Researcher: The target is the cupin domain-containing protein WbuC, a cupin fold metalloprotein from Bacteroidales: MNIQTIDKELLVELHQKAVANERKRMNFDLRTSALDQSQRMLNALEPGTQVPVHRHMETAETTICIEGYLEVVLYAEASGQDETGGERKFVEVSRVTLCPREGKYGVQIPLGVWHSVDVKEPSTIFEAKDGAYVAQ

The starting binder is a nanobody: QLQLVESGGGLVQAGGSLRLSCTASGSMVLAGWFRQGPGKEREFVAYIIWIAGDTYYADSVKGRFTISRDNAKNTLYLQMNSLKSEDTAVYYCAAPGYGKDLNQVWGKGTRVTVSS

Modelled complex:
């Protein structure tokens, strides 16, 4: 097991890869294995990245912004059981600013809450959740 | 299966007040109010994170409406003050259900009519 430092050099490298990536983001996995009971990762995010509206059904999510400026967007589901077959409808209800230079470092999102991100400046976040990763 | 029943709707003059209730058959993790006016799509009104108590409002109702809950009664409330004719709608209570996907459960709605 190797010591993994999280420093400016790593973040620069991740952002260079994120800029080149079609999704305009790059993750860095901090798990010790795919079955790790703690999901931990860095995400380098560029403006223009598209993160779908999503939620976590069994765990809260902690997000810490190490550098940059982004907003975590919270939604309410407006879909009716009789209105939409397979496509959910969402209404934005709030935004949480993450910007370390303004003293706004992180957010914890309760289970079941729909959310996405709006990246204003190149940003690096650390994300943590309980439990092993379950592919969608 | 979670069931939601709204009450408290009625006819009220502009400037008046009403309090809506939504009684749930069980626990909720989050809950909210939506409304559908004549010829309009269903729209968000207010939302509460049940345990934490954080509240959120549509801009059109901020300062006039207050969402709250009584955990002991599994009941969600909407206090509506300074009512306007634009607030005329069927009001629906909504919360995630208990199934695998926590699919949204809706009440049947309660009608609010604001006369000028």
């Amino acid at each position: 097991m190797n010591i993994q430092t999280i420093d400016k050099e790593l973040l620069v490298e991740l952002h260079q890869k994120a800029v080149a990536n079609e999704r305009k983001r790059m993750n860095f996995d901090l798990r010790t294995s795919a079955l790790d009971q703690s999901q931990r990762m860095l995400n380098a995010l560029e403006p223009g990245t598209q993160v779908p509206v999503h939620r976590h059904m069994e765990t809260a999510e902690t997000t810490i912004c190490i550098e940059g400026y982004l907003e975590v967007v919270l939604y309410a589901e407006a879909s009716g059981q009789d209105e939409t077959g397979g496509e959910r409808k969402f209404v934005e209800v709030s935004r949480v600013t993450l910007c370390p230079r303004e003293g706004k470092y992180g957010v914890q999102i309760p289970l079941g809450v729909w959310h996405s991100v709006d990246v204003k400046e190149p940003s690096t976040i650390f994300e943590a959740k309980d439990g092993a990763y379950v592919a969608q | 299966q979670l069931q939601l029943v709204e009450s408290g709707g009625g006819l009220v003059q502009a400037g008046g007040s009403l309090r809506l209730s939504c009684t749930a058959s069980g626990s909720m993790v989050l809950a909210g109010w939506f409304r559908q006016g004549p010829g309009k799509e269903r729209e968000f009104v207010a939302y509460i994170i049940w345990i934490a108590g954080d509240t959120y409002y549509a801009d059109s109702v901020k300062g006039r409406f207050t969402i709250s809950r009584d955990n002991a009664k599994n009941t969600l409330y909407l206090q509506m003050n300074s009512l306007k004719s634009e607030d005329t709608a069927v009001y629906y209570c909504a919360a995630p259900g208990y199934g695998k996907d926590l699919n949204q459960v809706w009440g049947k709605g309660t009608r609010v009519t604001v006369s000028s």

How does it sit?

Modeller: All structures and outcomes here come from computation, not experiment. Numbering is sequential along each chain, without an antibody scheme.

The binder's Phe44, Tyr47 and Tyr56 cover a target strand surface made of Ala76, Val91, Val93 and Ser94. Its Phe34 and Trp106 lie along target Glu77 to Gly80, and its Gln104 hydrogen-bonds to the Glu77 backbone. Binder Asp101 and Leu102 make backbone hydrogen bonds to target Arg55, Asn103 hydrogen-bonds to target Arg88, and Arg42 forms a salt bridge with target Glu83.

Researcher: What does the first step, P96G with N103D, do?

Modeller: Predicted binding is greatly improved, and this becomes the working design. Asp103 replaces a neutral hydrogen bond with salt bridges to target Arg55 and Arg88, so a negative charge appears to suit these loops. Position 96 has no steady contact either way. Binder Leu102 now leans on Arg55, while Asp101 loses its bond there and Phe34 leaves target Glu77. Neither swap can be credited alone.

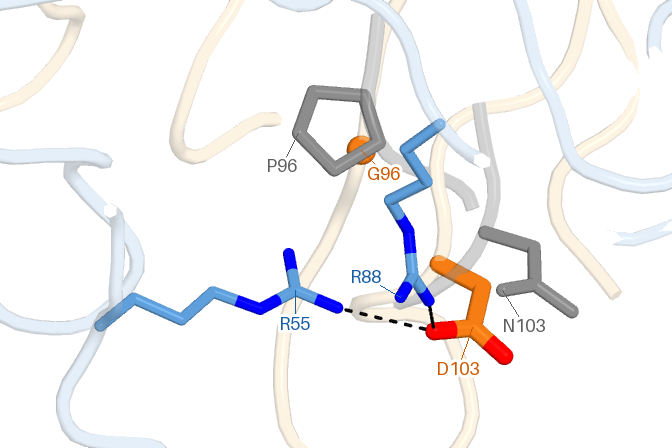
N103D and P96G are shown with target Arg55 and Arg88, with old side chains gray, new ones orange and target residues blue. Here and below, any dashes link polar atoms that lie close in one sampled model; some don't hold up in repeat predictions, and the text doesn't count them.

Researcher: What about L30Y with Y47E?

Modeller: That ranks far worse. In the working design, Leu30 rests against target Gly112 and Val113, and Tyr47 against target Ala76. The variant cannot be placed reliably, but added bulk at 30 or a charge at 47 may fit these nonpolar contacts poorly.

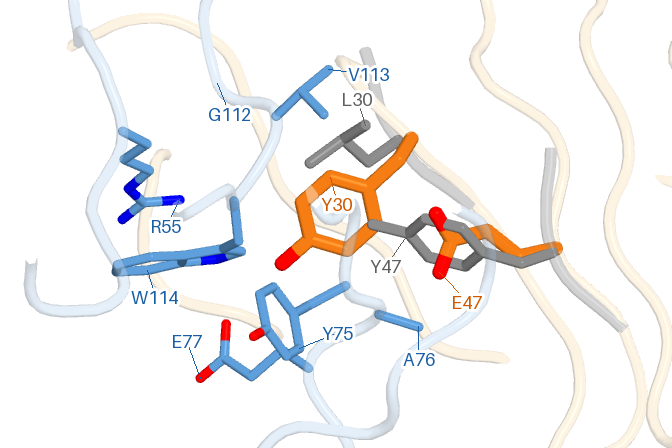
L30Y and Y47E are overlaid on the earlier pose, with target Ala76, Gly112 and Val113.

Researcher: And L102Y with Q104H?

Modeller: The pair is predicted to be very harmful. Leu102 lay against target Arg55, Met57 and Gly112, and Gln104 bonded to the target's Glu77 backbone. Rigid rings may not reproduce those fits, though no dependable pose emerges to check.

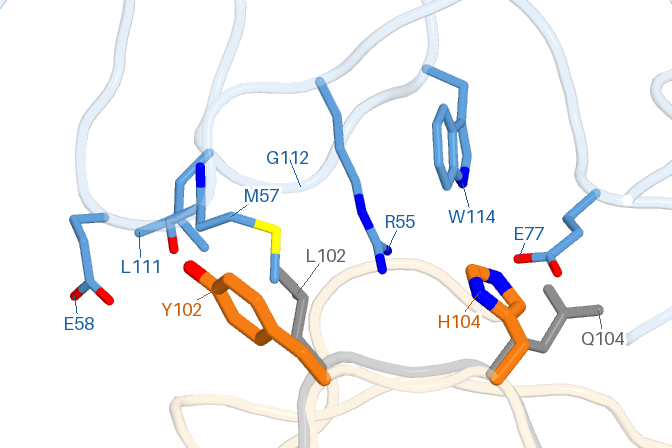
L102Y and Q104H are overlaid on the earlier pose, with target Arg55, Met57 and Glu77.

Researcher: How about Y47F with Q104H?

Modeller: Predicted binding is sharply reduced, and the placement is uncertain. Phenylalanine keeps the ring that met target Ala76 but drops the hydroxyl. The histidine shared with the previous step is a suspect, although it isn't isolated.

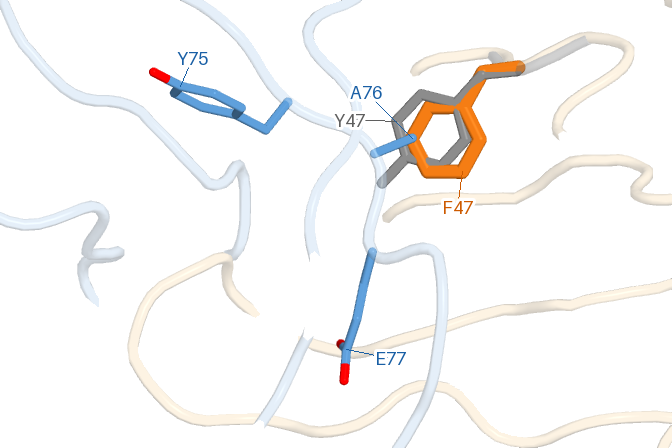
Y47F is overlaid on the earlier pose, beside target Tyr75, Ala76 and Glu77.

Researcher: What comes of I49T with L102I?

Modeller: It is much less likely to bind, by the model, which finds no convincing arrangement. Ile49 covered target Pro110 and Val113, a hydrophobic patch that smaller, polar threonine may suit less. Isoleucine at 102 branches nearer the backbone, possibly disturbing the fit at target Arg55 and Met57.

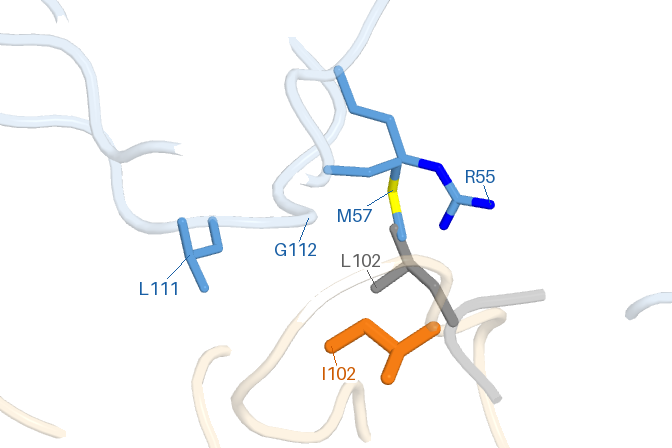
L102I is shown with target Arg55, Met57, Leu111 and Gly112.

Researcher: And L102S alone?

Modeller: It ranks better and joins the working design. Serine gives up leucine's packing against target Arg55 and Gly112, keeps contact with Met57 and makes a backbone hydrogen bond to Arg55. Binder Asp103 loses its salt bridge to that arginine. A small side chain may let the backbone settle more favorably.

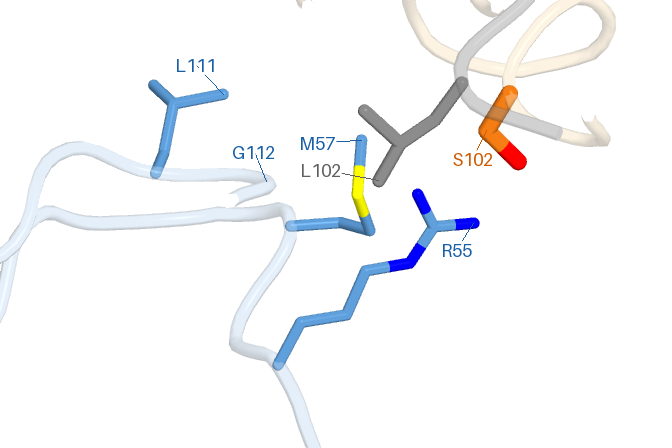
L102S is shown among target Arg55, Met57, Leu111 and Gly112.

Researcher: What does Q104G do?

Modeller: Predicted binding is greatly reduced, with no trustworthy pose. Glycine removes the side chain that lay against target Glu77 and bonded to its backbone. That suggests glutamine is an anchor, although glycine could also loosen the binder's loop.

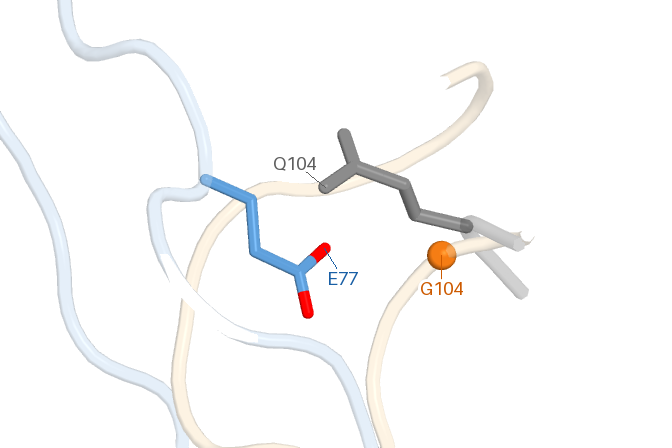
Q104G is overlaid on the earlier pose, beside target Glu77.

Researcher: How do L30F and Y98W fare?

Modeller: Together they rank far worse. Trp98 makes fuller contact with target Leu111 than tyrosine did, but Phe30 only grazes target Arg55 and Gly112, losing leucine's snug fit at Gly112 and Val113. That loss may outweigh the gain.

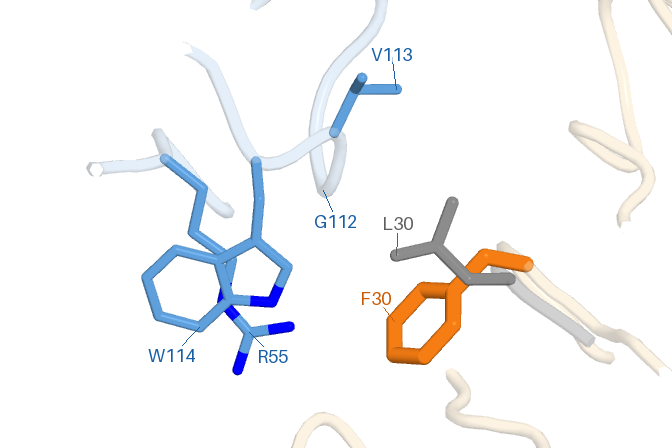
L30F is shown with target Arg55, Gly112, Val113 and Trp114.

Researcher: And Y56L with Q104F?

Modeller: This step is predicted to be strongly harmful, leaving the complex unresolved. Leucine lacks the flat ring that covered target Val93 and Ser94, and phenylalanine's side chain cannot hydrogen-bond to target Glu77. Either could matter.

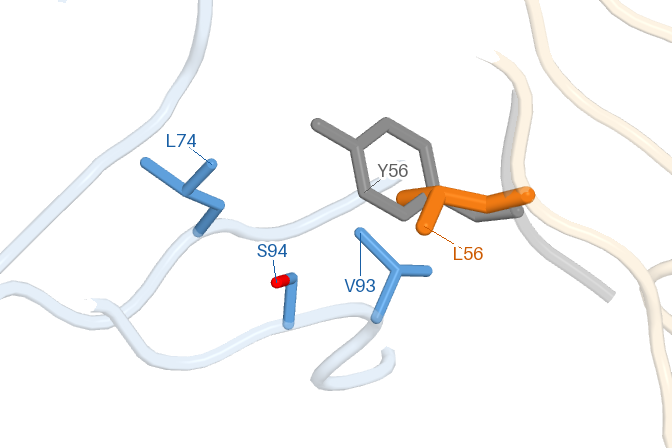
Y56L is shown with target Leu74, Val93 and Ser94.

Researcher: What about Y47L with Q104Y?

Modeller: By the model, binding is far less likely, and the new contacts are uncertain. Position 47 loses its ring beside target Ala76. Tyr104 can donate a hydrogen bond, but probably not from where glutamine reached target Glu77.

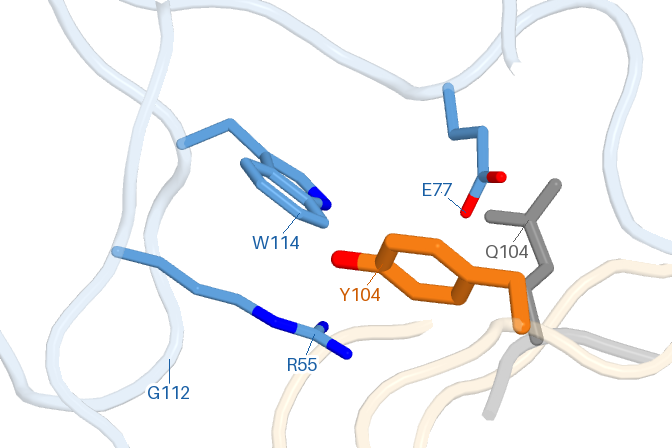
Q104Y is shown with target Arg55, Glu77, Gly112 and Trp114.

Researcher: And Y47T with Y56R?

Modeller: The variant ranks much worse and has no credible placement. Both rings, over target Ala76 and over Val93 and Ser94, are gone. Short threonine and charged arginine plausibly cover this largely nonpolar surface poorly.

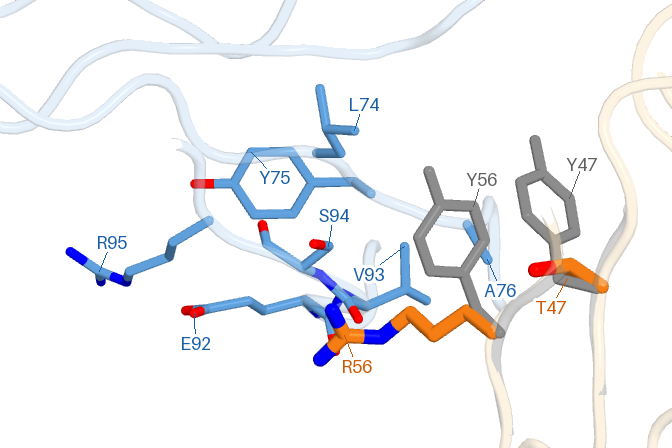
Y47T and Y56R are overlaid on the earlier pose, with target Ala76, Val93 and Ser94.

Researcher: What happens with V29L and L30V?

Modeller: Predicted binding is improved, and both swaps enter the working design. Leu29 meets target Leu111 as valine did, while Val30 only brushes target Gly112 and Val113. Shifting hydrophobic bulk from 30 to 29 may ease the fit, but the contacts don't clearly explain the gain.

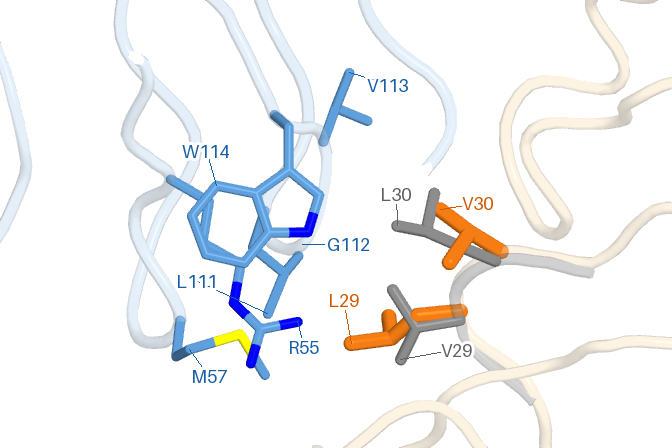
V29L and L30V are shown with target Leu111, Gly112 and Val113.

Researcher: And Y56K alone?

Modeller: It is predicted to be very harmful, and no reliable pose remains. This isolates position 56: a flexible, charged lysine apparently cannot replace the ring lying across target Val93 and Ser94.

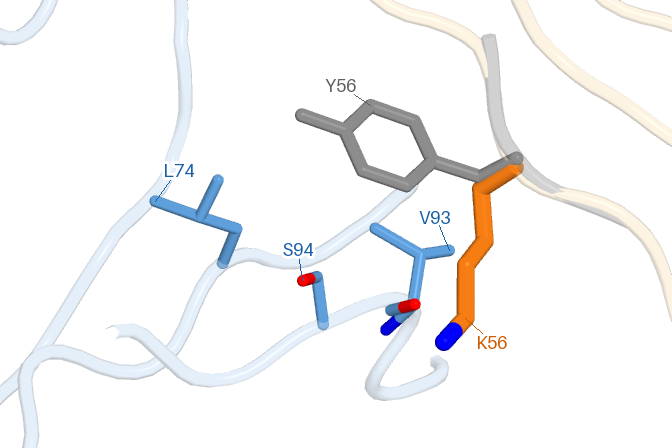
Y56K is overlaid on the earlier pose, with target Leu74, Val93 and Ser94.

Researcher: How about V30T with Y56H?

Modeller: That ranks worse. Thr30 engages target Val113 more fully than valine did, and His56 retains tyrosine's contacts with target Val93 and Ser94. The contacts offer no clear cause, though both swaps put more polar groups against valines.

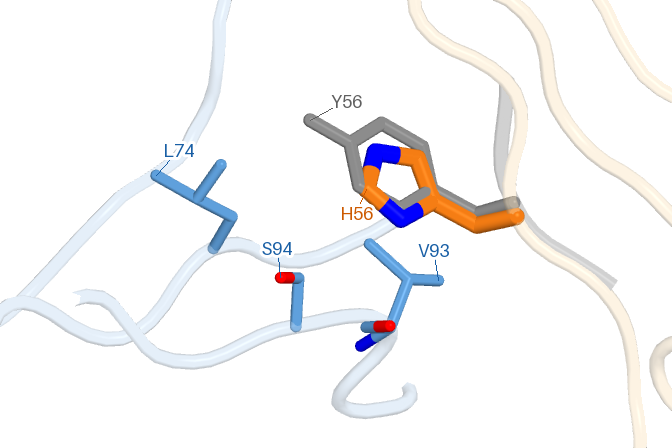
Y56H is shown beside target Leu74, Val93 and Ser94.

Researcher: What do I49V and S102L give?

Modeller: Predicted binding is greatly reduced. Both positions keep their partners, target Pro110 and Val113 for 49 and target Arg55 and Met57 for 102, so the contacts leave this unexplained. Serine's earlier advantage suggests that restoring leucine contributes, and the shorter valine may too.

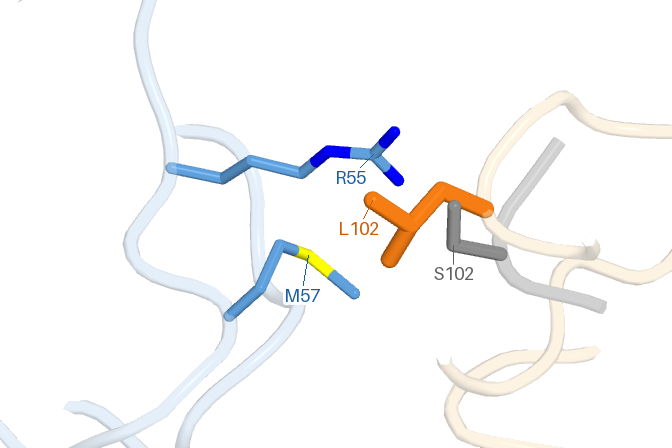
S102L is shown with target Arg55 and Met57.

Researcher: And V30Y with Q104R?

Modeller: The model makes it much less likely to bind and cannot position it with confidence. Tyrosine may crowd target Gly112 and Val113. Arginine might seem to suit target Glu77, but glutamine bonds to that residue's backbone, where reach probably matters more than charge.

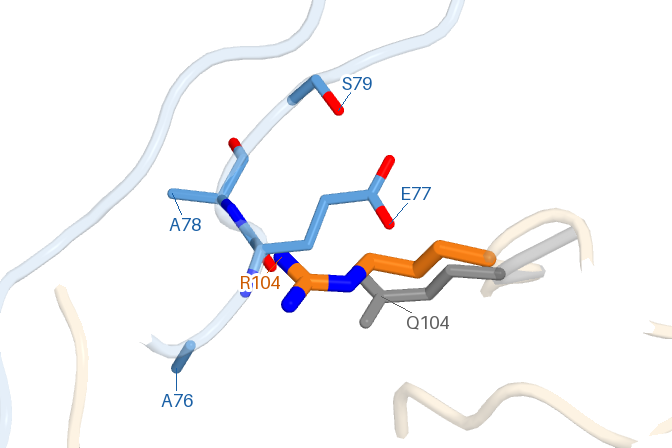
Q104R is overlaid on the earlier pose, along target Ala76 to Ser79.

Researcher: What about Y56N with Q104N?

Modeller: It ranks far worse, without a dependable pose. Asn56 offers no ring to target Val93 and Ser94. Asn104 keeps an amide but is one carbon shorter, perhaps too short to reach target Glu77.

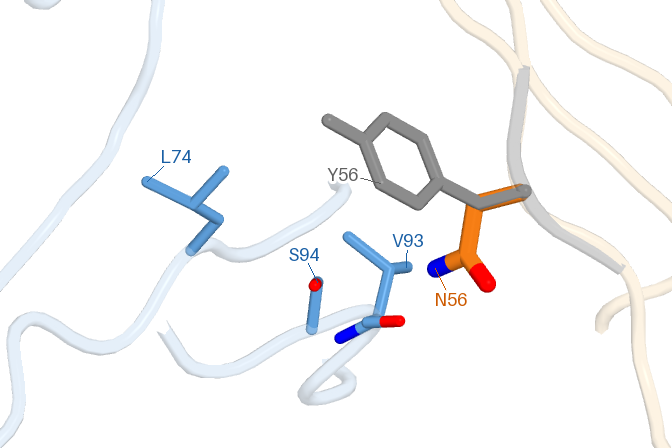
Y56N is overlaid on the earlier pose, with target Leu74, Val93 and Ser94.

Researcher: Which design is best overall?

Modeller: The one carrying V29L, L30V, P96G, L102S and N103D ranks far better than the start, with moderate confidence in its predicted interface: QLQLVESGGGLVQAGGSLRLSCTASGSMLVAGWFRQGPGKEREFVAYIIWIAGDTYYADSVKGRFTISRDNAKNTLYLQMNSLKSEDTAVYYCAAGGYGKDSDQVWGKGTRVTVSS

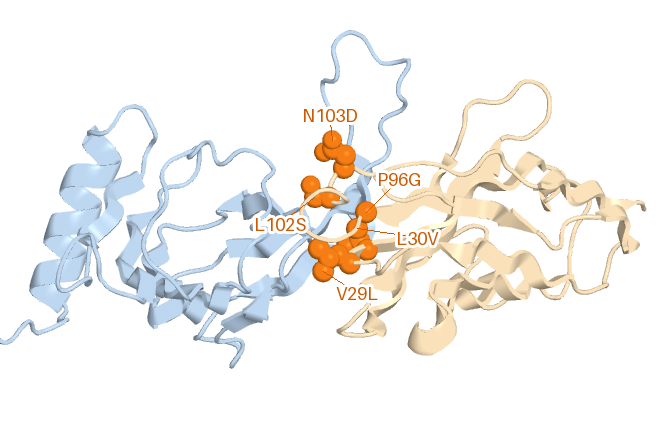
The whole final complex shows the target in pale blue, the binder in pale orange and the changed side chains as orange spheres.

Researcher: So what does this target want from a binder?

Modeller: The predictions favor glutamine at binder position 104 to reach the target's Glu77 backbone, tyrosine at 56 over target Val93 and Ser94, and serine rather than leucine at 102, beside target Arg55 and Met57. Single swaps support each.

Paired swaps suggest aspartate at 103 facing target Arg88, alongside glycine at 96. They also favor aliphatic Leu29, Val30 and Ile49 against the target loop from Pro110 to Val113, and Tyr47 on target Ala76. Binder Phe34, Phe44 and Trp106 complete the modelled interface, the last hydrogen-bonding to the target's Ser79 backbone, but no step varies them.

The predictions argue against replacing Gln104 or Tyr56 and, less certainly, against putting a ring at 30, shrinking Ile49 or changing Tyr47.